Client: An aspartate set among hydrophobic side chains marks this site on thiamine-phosphate synthase from Acidobacteriota.

The target sequence is: MKNFVSFNKSQIYLITDGTTTAEDFAEKKLQILKLIKAAVEAKISLIQIREKRLAARLVFEIVSEAANFTRRTDTKILVNDRADIALAANADGVHLTRTSLSAAIIRRSFPRDFIVGVSAHTIEKAEIAKRHGANFVTFSPIFSSPGKGDSQGVEKLKELCKRLKPFPVVALGGIDETNFAEVLAAGASGFAAIRFLNKEKNLSSTLSIFCKSIED

The starting minibinder, 66 residues long, is: MSKEEREILEEKLKKLAEKIKAKAPDEEIDELKDELRDYIDSLDPKDMDEIYEIFGKYKKVFRMSP

Here is the predicted structure of the unmutated complex.
Amino acid sequence: MKNFVSFNKSQIYLITDGTTTAEDFAEKKLQILKLIKAAVEAKISLIQIREKRLAARLVFEIVSEAANFTRRTDTKILVNDRADIALAANADGVHLTRTSLSAAIIRRSFPRDFIVGVSAHTIEKAEIAKRHGANFVTFSPIFSSPGKGDSQGVEKLKELCKRLKPFPVVALGGIDETNFAEVLAAGASGFAAIRFLNKEKNLSSTLSIFCKSIED
Amino acid sequence: MSKEEREILEEKLKKLAEKIKAKAPDEEIDELKDELRDYIDSLDPKDMDEIYEIFGKYKKVFRMSP
Repeated sequence: MKNFVSFNKSQIYLITDGTTTAEDFAEKKLQILKLIKAAVEAKISLIQIREKRLAARLVFEIVSEAANFTRRTDTKILVNDRADIALAANADGVHLTRTSLSAAIIRRSFPRDFIVGVSAHTIEKAEIAKRHGANFVTFSPIFSSPGKGDSQGVEKLKELCKRLKPFPVVALGGIDETNFAEVLAAGASGFAAIRFLNKEKNLSSTLSIFCKSIED
Repeated sequence: MSKEEREILEEKLKKLAEKIKAKAPDEEIDELKDELRDYIDSLDPKDMDEIYEIFGKYKKVFRMSP
């Protein structure tokens, strides 16, 4: 199966922070779209719209507008959990979590070129996701994060990357400007960040610095 | 999911697929996508695997044109 996800230009998987509510939807949608525009300018390969507090109608609205903007670019849009919303809104694929349907079901039910990411919290589950036809896995948490269980650590990340090579592994959890190089050195194809990349001011200049640094 | 729910979902997917094949105007396609989303949101989330099975009948049509 061809892998439609590329990390050649940027090793960043941008994930929205999930803080949007129905009450602040109009304002936060504009902020999310601004973030996506900055990500396209920074050549980020992959974005997940992950807004678990929103009803499906509102998620669809954000995803539709985002996909319209990114369609002519190399940036791909994934939707958290709901492959049906991703398809209807013309997103590029879906990101599956522990409570989502399996990648095997998505492969059977959605177009072949649909991008499927899977969250994995053990090496075994990452291997299963690969066998079930995922395009990549996130492996998390690498470093400690509030409200998360025990961290995997860089050595487990290195082991997983070696086992699955050349299948893409994206590191997630506790990653910021002080430690992202360490996870890339471990063999990860990229890293994901939620809180770090969703900070407000000078976001596009922050992303530019990271993307320029990765290119070098 | 009930027989009635399955028939309604199938009809909405079939109509959307037919309009995509016919290259109907974007507004018409968007309206059908809105109706589909609203209908799925009214269904029991436990039925999502069955819902996705029905999507599989149309998966090639949904990616025929960028």

How do they meet?

Consultant: That aspartate is the target's D84. The binder's third helix lays Y52 and F55 against it, while its second helix faces target R57, F60 and A88. Every structure and outcome here is computed, and none is measured.

Client: Does R63A in the binder improve or worsen binding?

Consultant: It greatly worsens predicted binding. R63, on the third helix, forms a salt bridge with target D113, hydrogen-bonds to the A91 backbone and rests against P111 and F114. Alanine presumably cannot reach them, and the variant has no reliable placement.

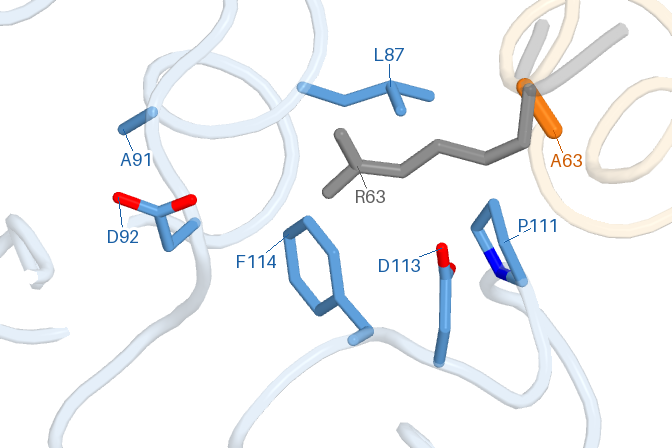
R63A, with the old side chain gray, the new one orange, and target residues including A91, P111 and D113 blue. These views use one predicted model apiece and draw its polar contacts as dashes; a bond that most other predictions lack is treated as absent in the text.

Client: How should M48Q rank against the best design so far?

Consultant: Far below it in the predictions. M48, on the third helix, lies against target R82 and L101. With glutamine no convincing complex emerges, perhaps because a polar amide makes a poor partner for leucine.

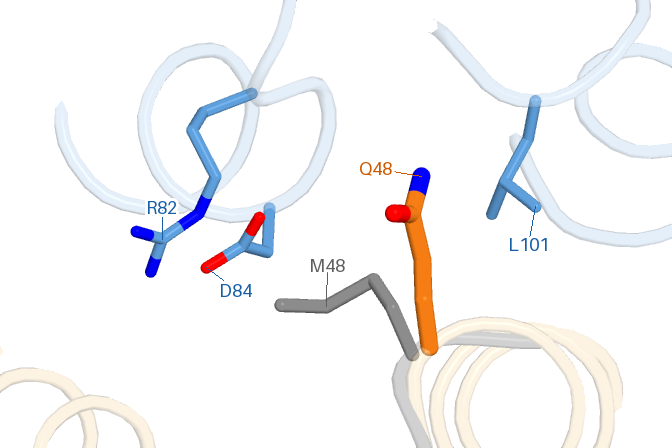
M48Q beside target R82, D84 and L101.

Client: Does D49M favour binding or disfavour it?

Consultant: It strongly disfavours it, as modelled. D49, next along the helix, also touches target L101. Methionine might seem a natural match for leucine, yet the binder's position becomes uncertain. The contacts do not explain why.

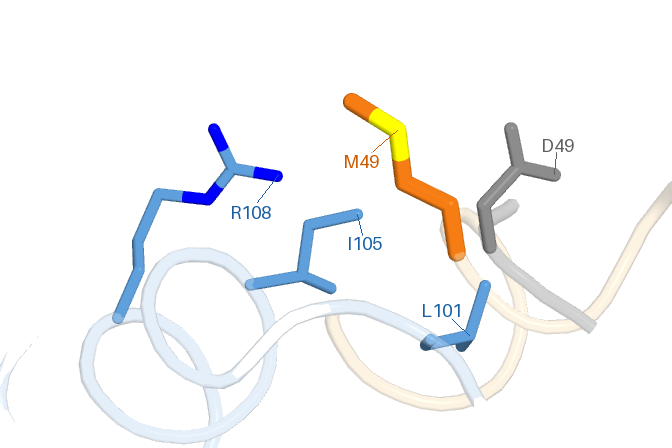
D49M with target L101, I105 and R108.

Client: Can you tell me whether R63K improves or worsens binding?

Consultant: Neither; it is predicted to be neutral, so R63 stays. Lysine only grazes target P111 and gives up the salt bridge to D113, which therefore seems dispensable. Given the alanine result, length or positive charge may be what matters here.

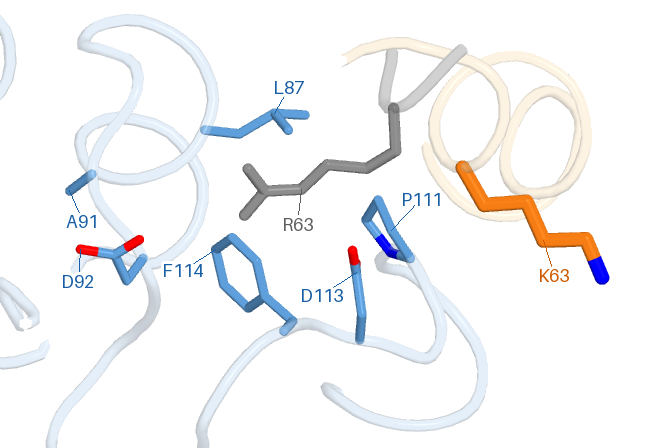
R63K near target A91, P111, D113 and F114.

Client: Where does the K33R candidate rank?

Consultant: Below the starting design in predicted binding. K33, on the second helix, hydrogen-bonds to target N90 and the A88 backbone. Arginine keeps the charge but yields no dependable pose, so its broader tip may fit less well.

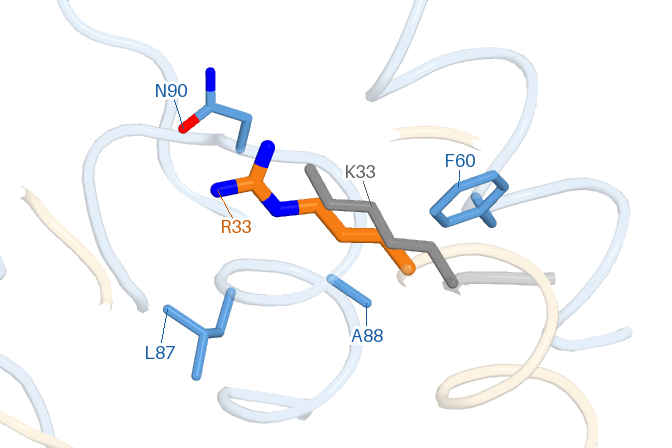
K33R with target F60, L87, A88 and N90.

Client: Is F55M favourable or unfavourable?

Consultant: Favourable, by prediction, and it is carried forward. F55 contacts target D84, L87 and F110, whereas methionine keeps only D84. Elsewhere, binder K33 picks up target F60 and binder F62 picks up target A88, though some hydrogen bonds go. A slimmer, flexible side chain may let the helices settle differently.

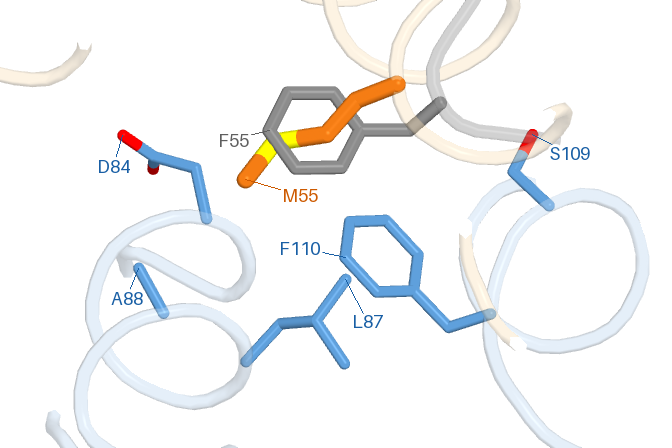
F55M among target D84, L87, A88 and F110.

Client: On that background, does I40A help or hurt binding?

Consultant: It is expected to hurt badly. I40, on the second helix, only brushes target R82 and D84, yet alanine leaves the binder without a trustworthy placement. Such light contact hardly explains this; isoleucine may fill space or support the binder's own fold.

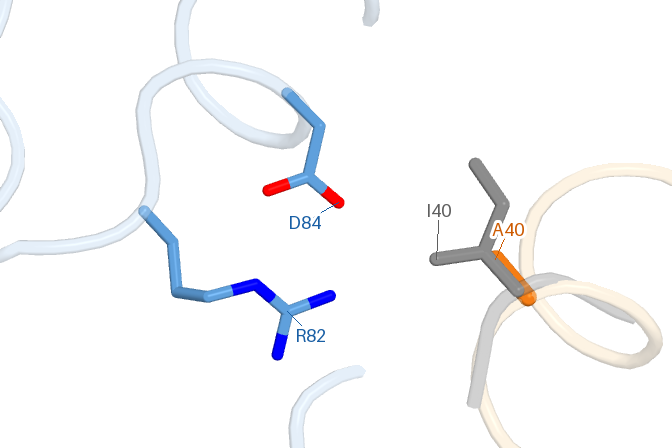
I40A beside target R82 and D84.

Client: How does D34K compare with the best design so far?

Consultant: It ranks far above it in the predictions, and joins F55M. Aspartate at this second-helix position scarcely reaches target F60, while lysine lies against it. Binder I40 also settles against target D84. The longer carbon chain probably suits the aromatic ring, and removing an acid in the neighbourhood of target E61 may help.

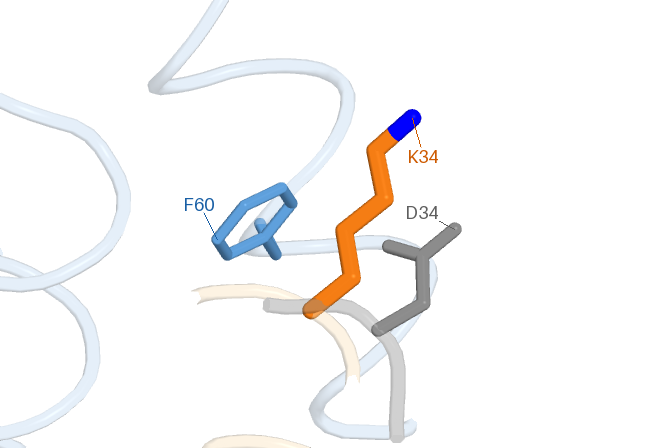
D34K next to target F60.

Client: Does D41V favour binding or disfavour it?

Consultant: It heavily disfavours computed binding. D41, on the second helix, touches target A56 and forms a salt bridge with R82. Valine hardly meets either, and binder M48 loses its contact with target R82 too. Lost charge pairing could contribute, as could valine's branched shape, which helices accommodate poorly.

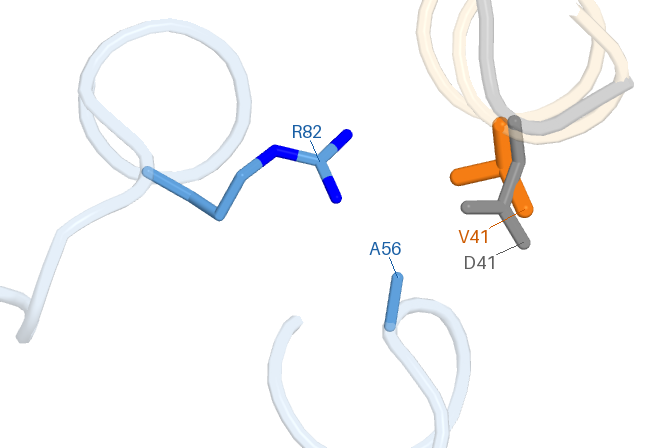
D41V with target A56 and R82.

Client: Does R37E improve or worsen binding?

Consultant: It worsens it, as modelled. R37, on the second helix, lies against target R57 and F60. Glutamate might be expected to pair with that target arginine, but the binder adopts a different pose, with E37 hydrogen-bonding to target S102 and touching I105. An acid may be unwelcome in the original spot, near target D84.

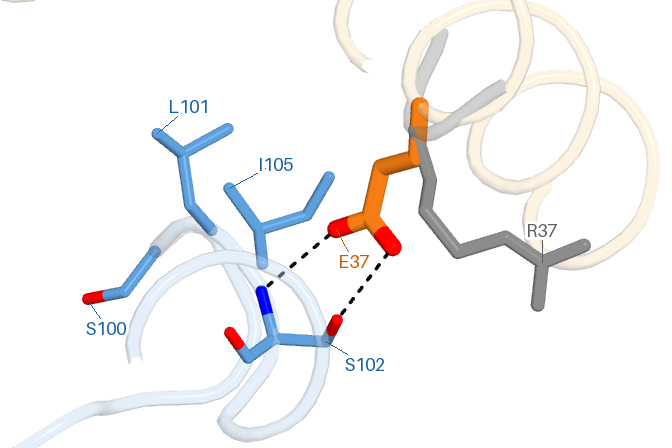
R37E with target S100, L101, S102 and I105.

Client: Where should G56W be ranked?

Consultant: Far below the best design so far, by prediction. G56, on the third helix, skims target R108 and S109. Tryptophan gives no credible complex, probably because there is no room for its rings.

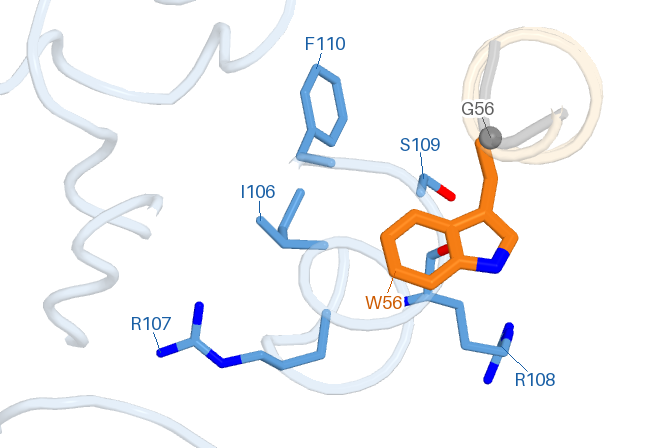
G56W alongside target R108, S109 and F110.

Client: Does K59S work for binding or against it?

Consultant: Neither, the predictions suggest, so K59 stays. This third-helix lysine hydrogen-bonds to the backbone of target R107 and R108 and runs along S109, F110 and P111. Serine touches target L87 and P111 instead. Binder M55 gains target L87, while binder D41 loses its salt bridge. The changes may offset one another, and they suggest that this bridge alone does not explain D41V.

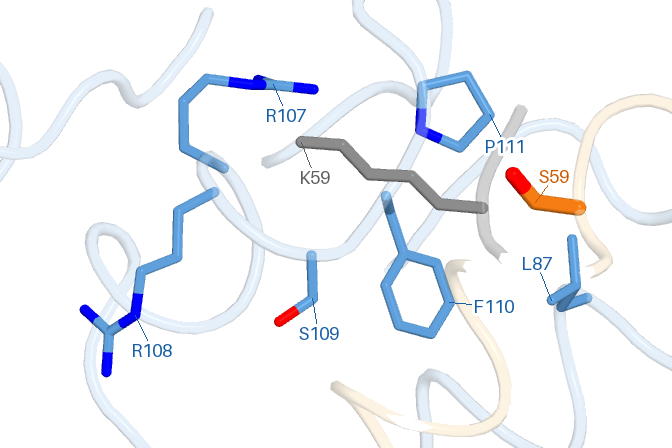
K59S near target L87, R107, R108 and P111.

Client: Can you tell me whether R37L improves or worsens binding?

Consultant: It greatly improves predicted binding, and is kept with F55M and D34K. Leucine retains target F60, leaves R57 and adds D84 and I85. Binder D30 and K33 also meet target F60, and binder E31 forms a salt bridge with target R57. Since both arginine and glutamate fare worse, this spot seems to prefer an uncharged, hydrophobic side chain.

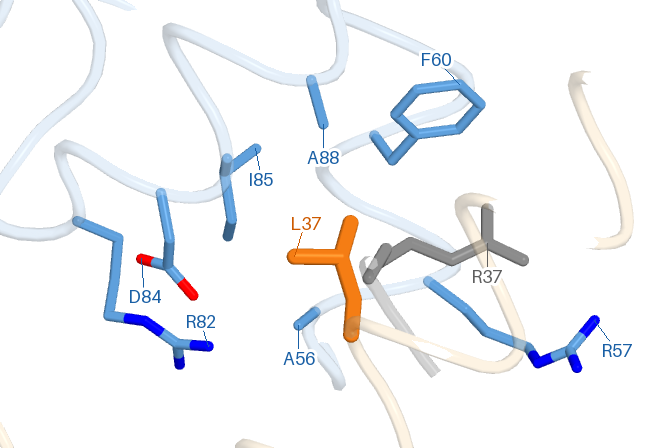
R37L among target R57, F60, D84 and I85.

Client: How does E35D rank against that design?

Consultant: Level with it in the predictions, so E35 remains. Either acid at this second-helix position makes only glancing contact with target R57, so shortening the side chain presumably changes little.

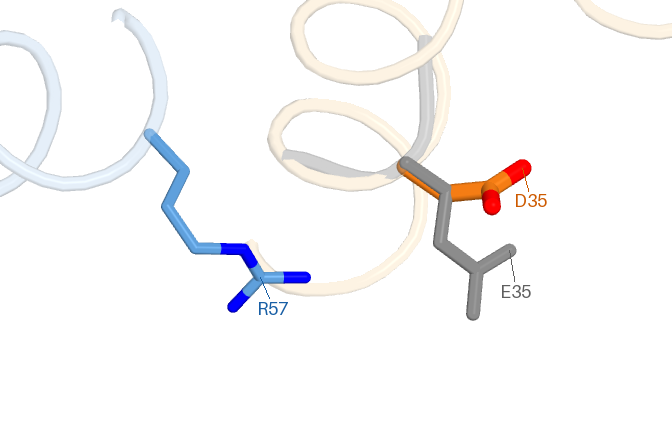
E35D beside target R57.

Client: Does K34H favour binding or disfavour it?

Consultant: Neither, as computed, and K34 stays. In the best design so far, lysine contacts target R57, F60 and E61, pairing with the glutamate but sitting close to the arginine's like charge. Histidine trades that salt bridge for a hydrogen bond to target R57 and still covers F60. That shared packing may count for more than charge.

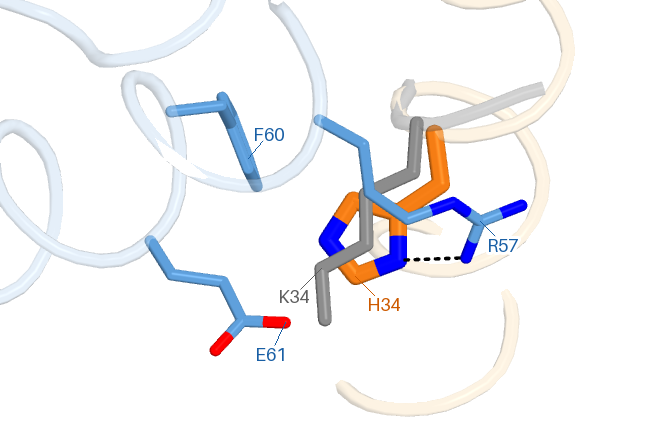
K34H with target R57, F60 and E61.

Client: Which candidate is best overall?

Consultant: The one carrying the substitutions D34K, R37L and F55M. Its predicted binding is far better than the start's, and its interface is modelled with confidence.

Its sequence is: MSKEEREILEEKLKKLAEKIKAKAPDEEIDELKKELLDYIDSLDPKDMDEIYEIMGKYKKVFRMSP

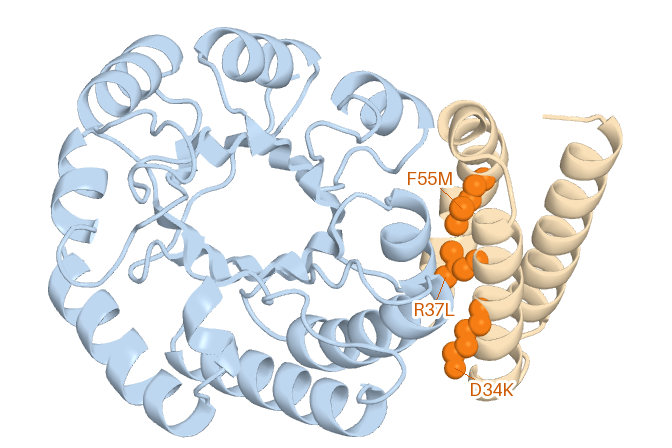
The whole final complex, with the target pale blue, the binder pale orange, and the side chains from D34K, R37L and F55M as orange spheres.

Client: What does this target want from a binder?

Consultant: The predictions favour two helices covering the surface around target D84. On the binder's second helix, they favour hydrophobic L37 against target F60 and I85, and lysine or histidine at 34 reaching the same ring. Binder K33, I40 and D41 are best kept, while E31 and D38 supply acids for target R57.

On the third helix, Y52 hydrogen-bonds to target D84 amid hydrophobic neighbours, though no candidate tests it. The predictions prefer methionine at binder positions 48 and 55, aspartate at 49 and a long, positive side chain at 63. Positions 35 and 59 tolerate the substitutions tried.

They argue against arginine or glutamate at binder position 37, a bulky ring at 56, and trimming 40 or 63 to alanine. Added hydrophobicity is no general remedy, as D41V and D49M show, and even a conservative substitution such as K33R can weaken predicted binding.